User: How does this starting nanobody sit on its target, a YCII-related domain-containing protein from Enterobacterales?

Target: MLYAITLYYTSPKDELEKSIDAHKKWLADNIKKGNVIFAGPLDDGTGGFILAYGLDSADMEDILAEDPFINLGLVKTEIKTIEPGICSSHFYSEWAGNAKAL

Nanobody: ELQLVESGGGLVQAGGSLTVSCAASGRTISFFSMGWSRQAPGKERELVAVIKASGSTDYADTVKGRFTISRDNAKNTLYLQMNSLKPEDTAMYYCAAELLWSFDRVYWGQGTQVTVSG

The predicted pose of the binder on its target:
Amino acid sequence: MLYAITLYYTSPKDELEKSIDAHKKWLADNIKKGNVIFAGPLDDGTGGFILAYGLDSADMEDILAEDPFINLGLVKTEIKTIEPGICSSHFYSEWAGNAKAL
Amino acid sequence: ELQLVESGGGLVQAGGSLTVSCAASGRTISFFSMGWSRQAPGKERELVAVIKASGSTDYADTVKGRFTISRDNAKNTLYLQMNSLKPEDTAMYYCAAELLWSFDRVYWGQGTQVTVSG
Repeated sequence: MLYAITLYYTSPKDELEKSIDAHKKWLADNIKKGNVIFAGPLDDGTGGFILAYGLDSADMEDILAEDPFINLGLVKTEIKTIEPGICSSHFYSEWAGNAKAL
Repeated sequence: ELQLVESGGGLVQAGGSLTVSCAASGRTISFFSMGWSRQAPGKERELVAVIKASGSTDYADTVKGRFTISRDNAKNTLYLQMNSLKPEDTAMYYCAAELLWSFDRVYWGQGTQVTVSG
């Protein structure tokens, strides 16, 4: 399963700034572990987006609970679980699940 | 894409004052940390002042008490007020911006020249 995760800032900017380095470290660690495919800020500056991969949604929730932005209550989190249907032939096959590569 | 254009540089006498501006376009700056860096001929670029998205500021020791960084999010503009200018402040001044959720992505302007004589 792929997980489309949107984080919306719900706290004052100074509280976010105190935790941003720890949030970025959590992201980097989870990219290296293979749990996060990519992450980046929303273009309007209101939050960020994470594309994640996992076989079990309960494990994904546990991983997300360790994000300093989430566990300190600094963001609103929206999660959509995606069954991959089609993908580019350049998309890594383990993230694609049963998707048809074109 | 965020674009930064500096202006307001020029020639000024030692002890004088000058304001440089950085006009941002393409994106709003409200969630950016913004800053001024400078580069004198033959020297490394050095950080002068930072203003975070929260409004918190920090300054290089060499400019504390003389320089003031500010931002106007409604005008999408960053400012540096420079007072009690010295010949040592002569440099190209660059505007920089970094989004709160950034992985070393820094946006730079083209720079504006400040020359302090006397």

Model: The structures and binding changes here are computed predictions, unconfirmed by measurement. Numbering is sequential along each chain, not by antibody convention.

In CDR3, Leu99, Leu100, Trp101 and Phe103 cover a largely hydrophobic target surface that includes Tyr9, Ile20, Leu27 and Pro41. CDR2 gathers around target Glu17. In CDR1, Ser30 and Phe31 meet target Lys13, and Arg27 forms a salt bridge with target Asp43.

User: Does changing the nanobody's serine 54 to tyrosine leave the target bound more firmly?

Model: No, less firmly, the prediction says. Ser54 in CDR2 rests against target Lys13 and Asp14 and hydrogen-bonds to Glu17 through both backbone and side chain. The variant has no reliable pose, perhaps because a bulky ring cannot fit this close polar arrangement.

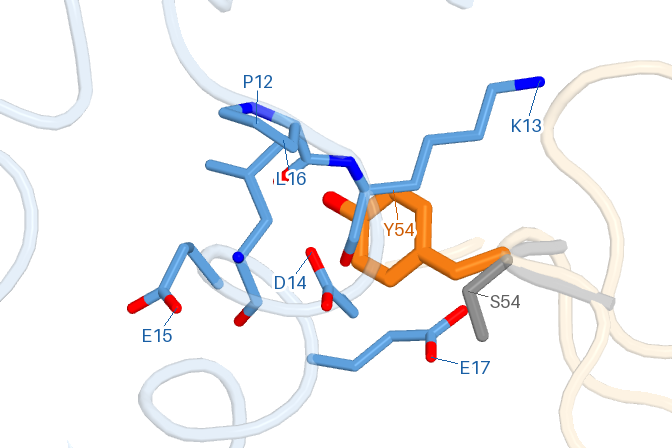
Serine 54 to tyrosine, overlaid on the parent's pose near target Lys13, Asp14 and Glu17, with the old side chain gray, the new orange and target residues blue. Here and below, any dashes link polar atoms that lie close in one sampled model; the discussion ignores those that don't recur across predictions.

User: Should I expect serine 30 to arginine with tryptophan 101 to proline to boost binding?

Model: No, expect a decline. Ser30's backbone hydrogen-bonds to target Lys13, while Trp101 lies against target residues including Leu7, His23, Leu27 and Pro41. The variant cannot be placed with confidence. Proline may distort CDR3, but neither replacement is tested alone.

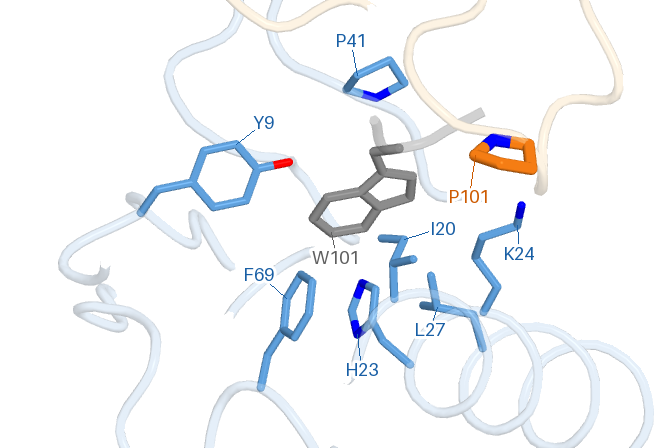
Tryptophan 101 to proline, overlaid on the parent's pose near target His23, Leu27 and Pro41.

User: Is phenylalanine 103 to glutamate likely to hurt the interaction?

Model: Yes, it is predicted to hurt. Phe103 leans on Lys24 and Leu27 in a target helix. Glutamate could in principle pair with that lysine, yet no dependable pose emerges, suggesting that this patch prefers nonpolar contact.

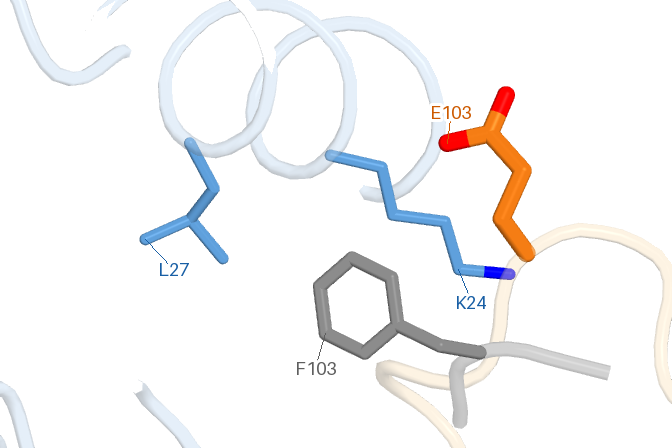
Phenylalanine 103 to glutamate, beside target Lys24 and Leu27.

User: Do leucine 99 to alanine, tryptophan 101 to phenylalanine and serine 102 to aspartate give a firmer hold?

Model: No, the modelled hold is weaker. In the parent sequence, Leu99 and Trp101 both touch target Pro41, and Ser102's backbone bonds to target Lys24. The new contacts are uncertain, and the loss cannot be assigned to one replacement.

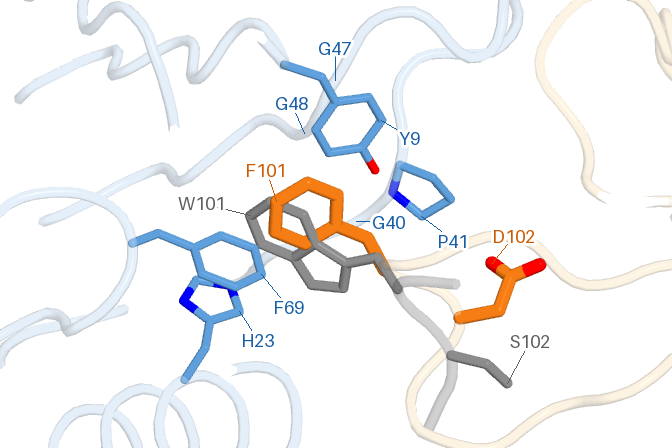
Tryptophan 101 to phenylalanine and serine 102 to aspartate, with target Tyr9, His23 and Pro41.

User: Should binding improve with serine 30 to glutamine, leucine 100 to tryptophan and phenylalanine 103 to aspartate?

Model: No, expect a steep decline. Leu100 nestles among target Tyr9, Leu16, Glu17 and Ile20, while Ser30 and Phe103 meet the target's Lys13 and Lys24. The variant finds no convincing pose. Crowding at 100 and charge at 103 are both plausible causes.

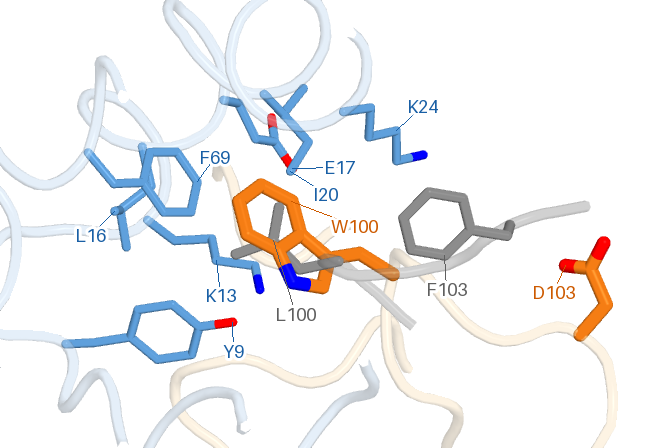
Leucine 100 to tryptophan and phenylalanine 103 to aspartate, with target Tyr9, Leu16, Ile20 and Lys24.

User: Would tryptophan 101 to tyrosine hurt the interaction?

Model: Yes, the predicted harm is large. Trp101's broad contact, which also reaches target Gly40, Gly47, Gly48 and Ile50, gives way to an uncertain placement. Keeping an aromatic ring is apparently not enough here.

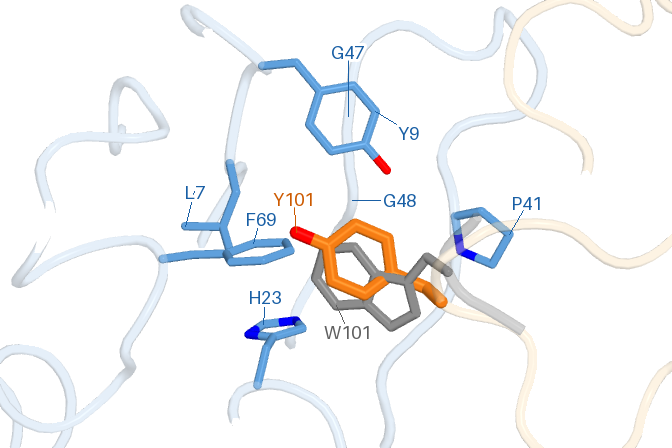
Tryptophan 101 to tyrosine, near target Leu7, His23 and Pro41.

User: Is the target held more firmly with serine 54 to glutamine and tryptophan 101 to tyrosine together?

Model: No, far less firmly than by the parent sequence, as computed. Without a trustworthy pose, nothing clearly replaces Ser54's bonds to target Glu17 or Trp101's packing. Tyr101 alone already fares badly, so glutamine's share is unclear.

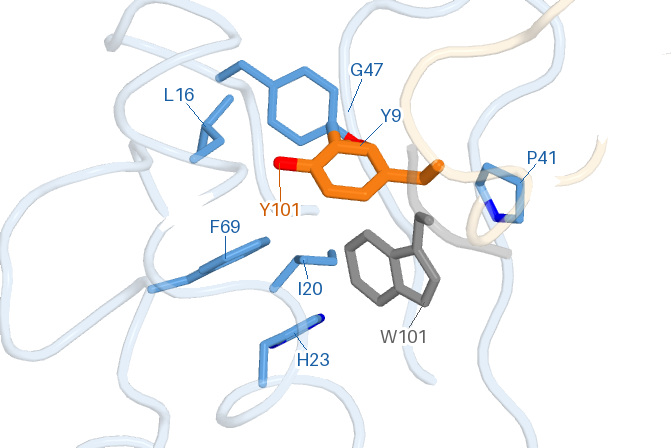
Tryptophan 101 to tyrosine, near target Tyr9, Ile20 and His23.

User: Should I expect a boost from tryptophan 101 to glycine?

Model: Yes, a boost is predicted, and this variant becomes the parent sequence. Trp101's extensive packing disappears, Gly101 only grazes target Tyr9, Ile20, Lys24 and Pro41, and Leu100 loses its contact with target Glu17. These contacts do not explain the gain. Possibly glycine relieves strain in the loop.

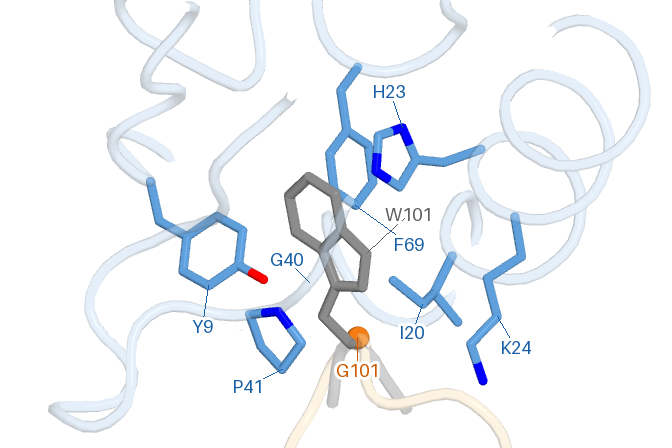
Tryptophan 101 to glycine, near target Tyr9, Ile20, Lys24 and Pro41.

User: Are arginine 27 to aspartate, phenylalanine 31 to serine and phenylalanine 103 to glutamine likely to hurt?

Model: Yes, predicted binding falls sharply. In the current parent, Arg27 touches target Asp43 and bonds to its backbone, Phe31 lies against target Tyr9, Lys13 and Gly45, and Phe103 covers target Lys24 and Leu27. The variant's placement is unresolved. Repulsion from target Asp43 and the loss of both rings could each contribute.

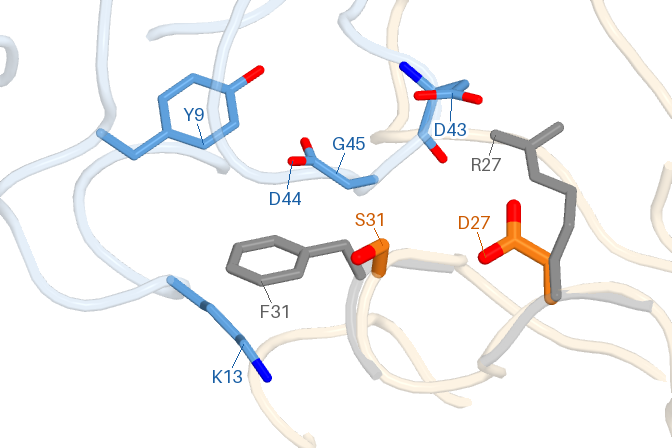
Phenylalanine 31 to serine and arginine 27 to aspartate, overlaid on the parent's pose near target Tyr9, Lys13 and Asp43.

User: Do serine 30 to aspartate and phenylalanine 103 to tryptophan leave the target bound more firmly?

Model: Yes, more firmly in the prediction, and both are carried forward. Asp30 keeps the backbone bond to target Lys13, and Trp103 keeps the packing against target Lys24 and Leu27. Aspartate may complement the nearby lysine's charge, and the larger ring may cover the helix better, but their effects are not separated.

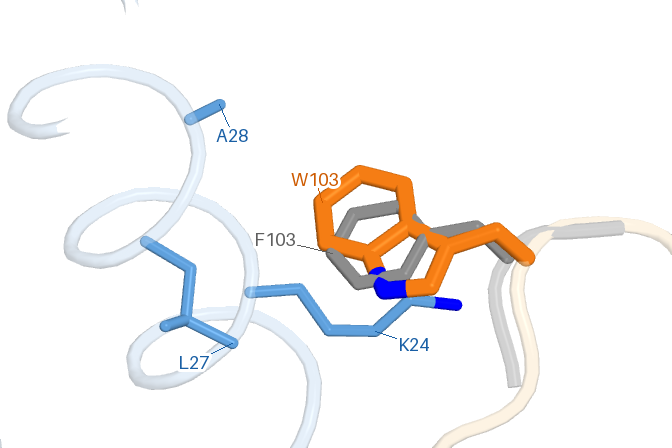
Phenylalanine 103 to tryptophan, beside target Lys24, Leu27 and Ala28.

User: Should phenylalanine 31 to tyrosine, leucine 99 to proline and tryptophan 103 to phenylalanine boost binding?

Model: No, expect a decline. Tyr31 retains target Tyr9 and Lys13 but loses Gly45. Pro99 still meets target Pro41, and Phe103 the same helix residues. A stiffer loop or the smaller ring at 103 might be responsible.

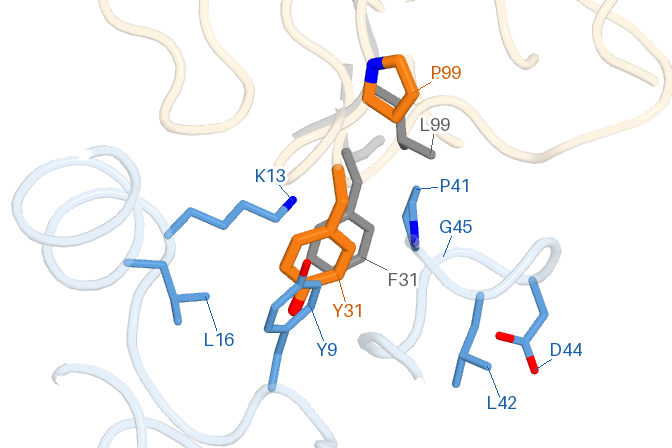
Phenylalanine 31 to tyrosine and leucine 99 to proline, with target Tyr9, Lys13 and Pro41.

User: Is leucine 100 to glycine likely to hurt the interaction?

Model: Yes, it is expected to hurt greatly. Leu100 fills the space between target Tyr9, Leu16 and Ile20, and without its side chain no credible pose remains. This lone replacement points to Leu100 as a hydrophobic anchor.

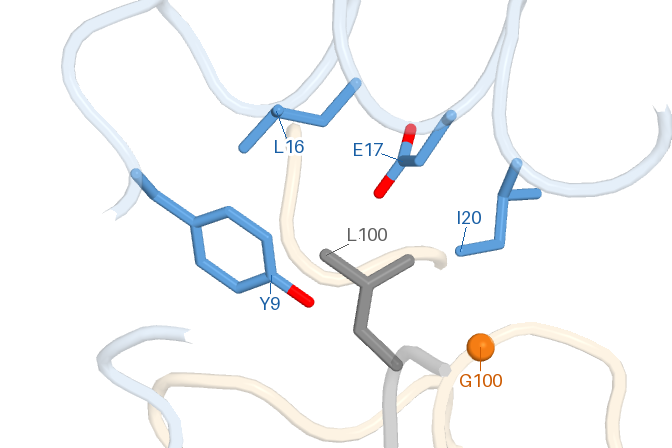
Leucine 100 to glycine, overlaid on the parent's pose near target Tyr9, Leu16 and Ile20.

User: Does phenylalanine 31 to tyrosine with alanine 53 to tyrosine tighten the hold?

Model: No, the computed hold is much weaker. Tyr31 keeps Phe31's partners. Tyr53 lies against target Lys13 and Glu17 but lacks Ala53's backbone hydrogen bond to that glutamate. Added bulk in CDR2 may be a poor trade for that bond.

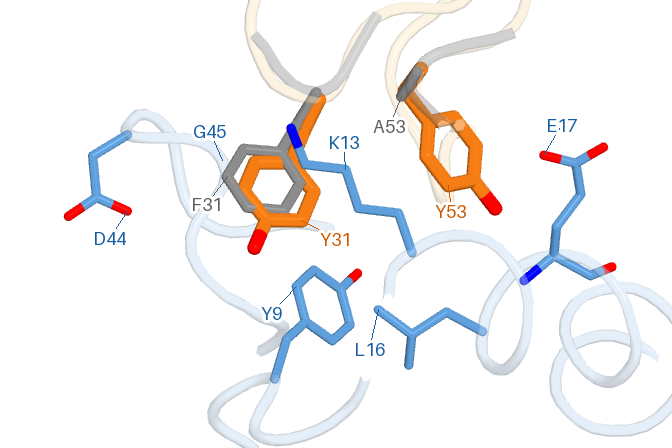
Phenylalanine 31 to tyrosine and alanine 53 to tyrosine, with target Tyr9, Lys13 and Glu17.

User: Should I expect tryptophan 103 to asparagine to boost binding?

Model: No, expect a large decline. The ring covering target Lys24 and Leu27 is gone, and the pose becomes doubtful. Like glutamate, asparagine probably offers too little nonpolar surface for the leucine and the lysine's hydrocarbon stem.

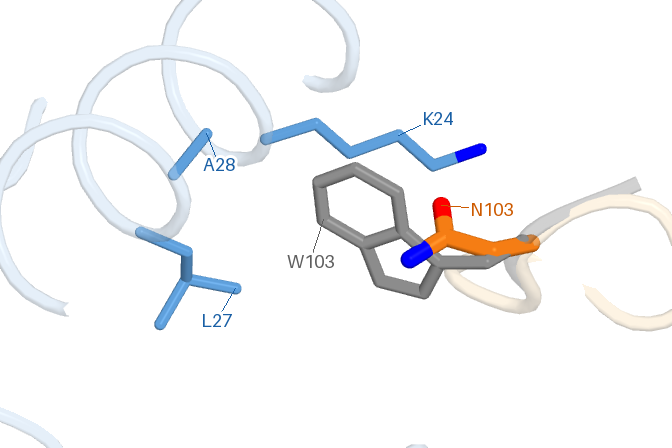
Tryptophan 103 to asparagine, beside target Lys24, Leu27 and Ala28.

User: Would phenylalanine 31 to tyrosine, phenylalanine 32 to tyrosine and aspartate 104 to glycine hurt?

Model: No, they are predicted to help, and all join the parent sequence. Tyr31 meets target Tyr9, Lys13 and Gly45 as Phe31 does, while positions 32 and 104 make no lasting target contact before or after. The contacts leave the gain unexplained, though an effect on loop shape is possible.

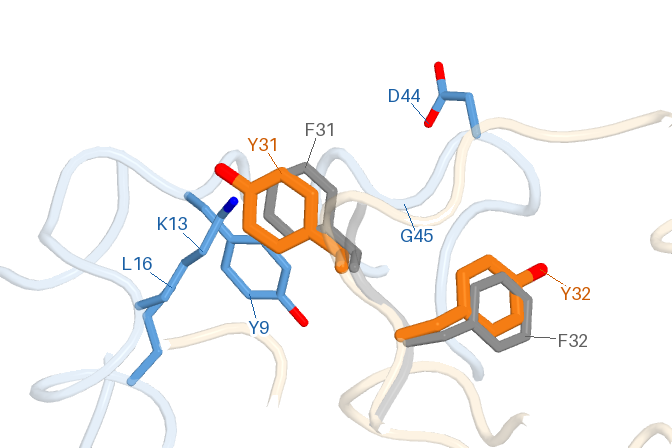
Phenylalanine 31 to tyrosine and phenylalanine 32 to tyrosine, with target Tyr9, Lys13 and Gly45.

User: Is binding firmer with tyrosine 31 to glycine, methionine 34 to leucine and tryptophan 103 to phenylalanine?

Model: No, it is predicted to be far weaker. Gly31 loses target Tyr9 and Gly45 and merely brushes Lys13. Position 34 has no consistent target contact either way, and Phe103 keeps Trp103's partners. Losing the ring at 31 is a plausible cause, though it is not isolated.

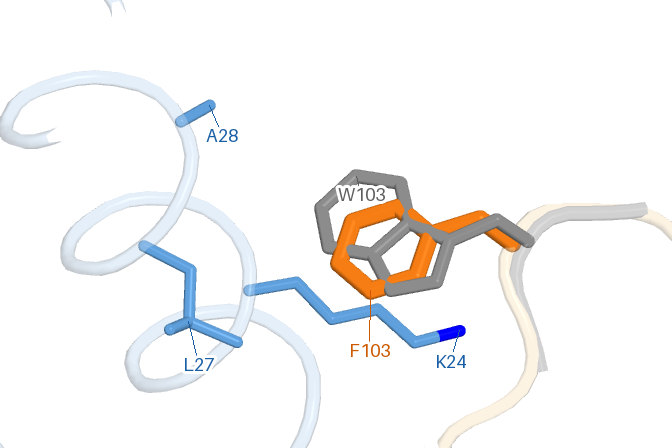
Tryptophan 103 to phenylalanine, beside target Lys24, Leu27 and Ala28.

User: Which design comes out best overall?

Model: The one carrying Asp30, Tyr31, Tyr32, Gly101, Trp103 and Gly104. Its interface is modelled with confidence, and it is predicted to bind far better than the start.

Final sequence: ELQLVESGGGLVQAGGSLTVSCAASGRTIDYYSMGWSRQAPGKERELVAVIKASGSTDYADTVKGRFTISRDNAKNTLYLQMNSLKPEDTAMYYCAAELLGSWGRVYWGQGTQVTVSG

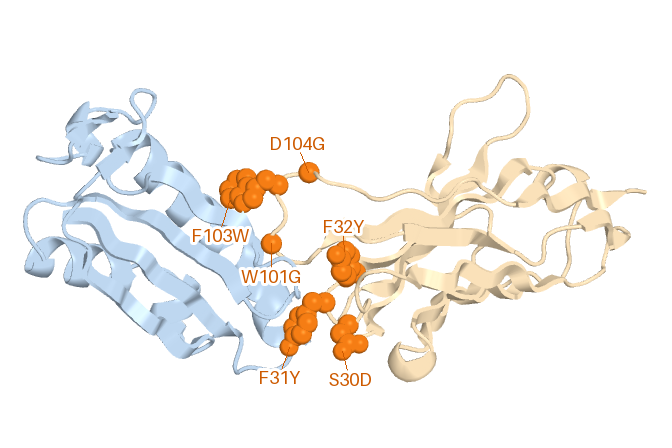
The final complex, with the target pale blue, the nanobody pale orange and side chains that differ from the start as orange spheres.

User: What does this target want from a binder?

Model: The predictions favor leucine at 100 against target Tyr9, Leu16 and Ile20, an aromatic ring at 31 against target Tyr9 and Lys13, and another at 103, possibly best as tryptophan, over target Lys24 and Leu27. Around these, the best design keeps small Ala53 and Ser54 bonded to target Glu17, Arg27 paired with target Asp43 and Leu99 on target Pro41, with backbone bonds from Asp30 and Ser102 to target Lys13 and Lys24.

At 101, glycine is favored over tryptophan despite touching less, and tyrosine fares badly. The predictions also argue against bulk at 53 or 54, acidic or amide side chains at 103, and removing the side chain at 100 or, less certainly, at 31.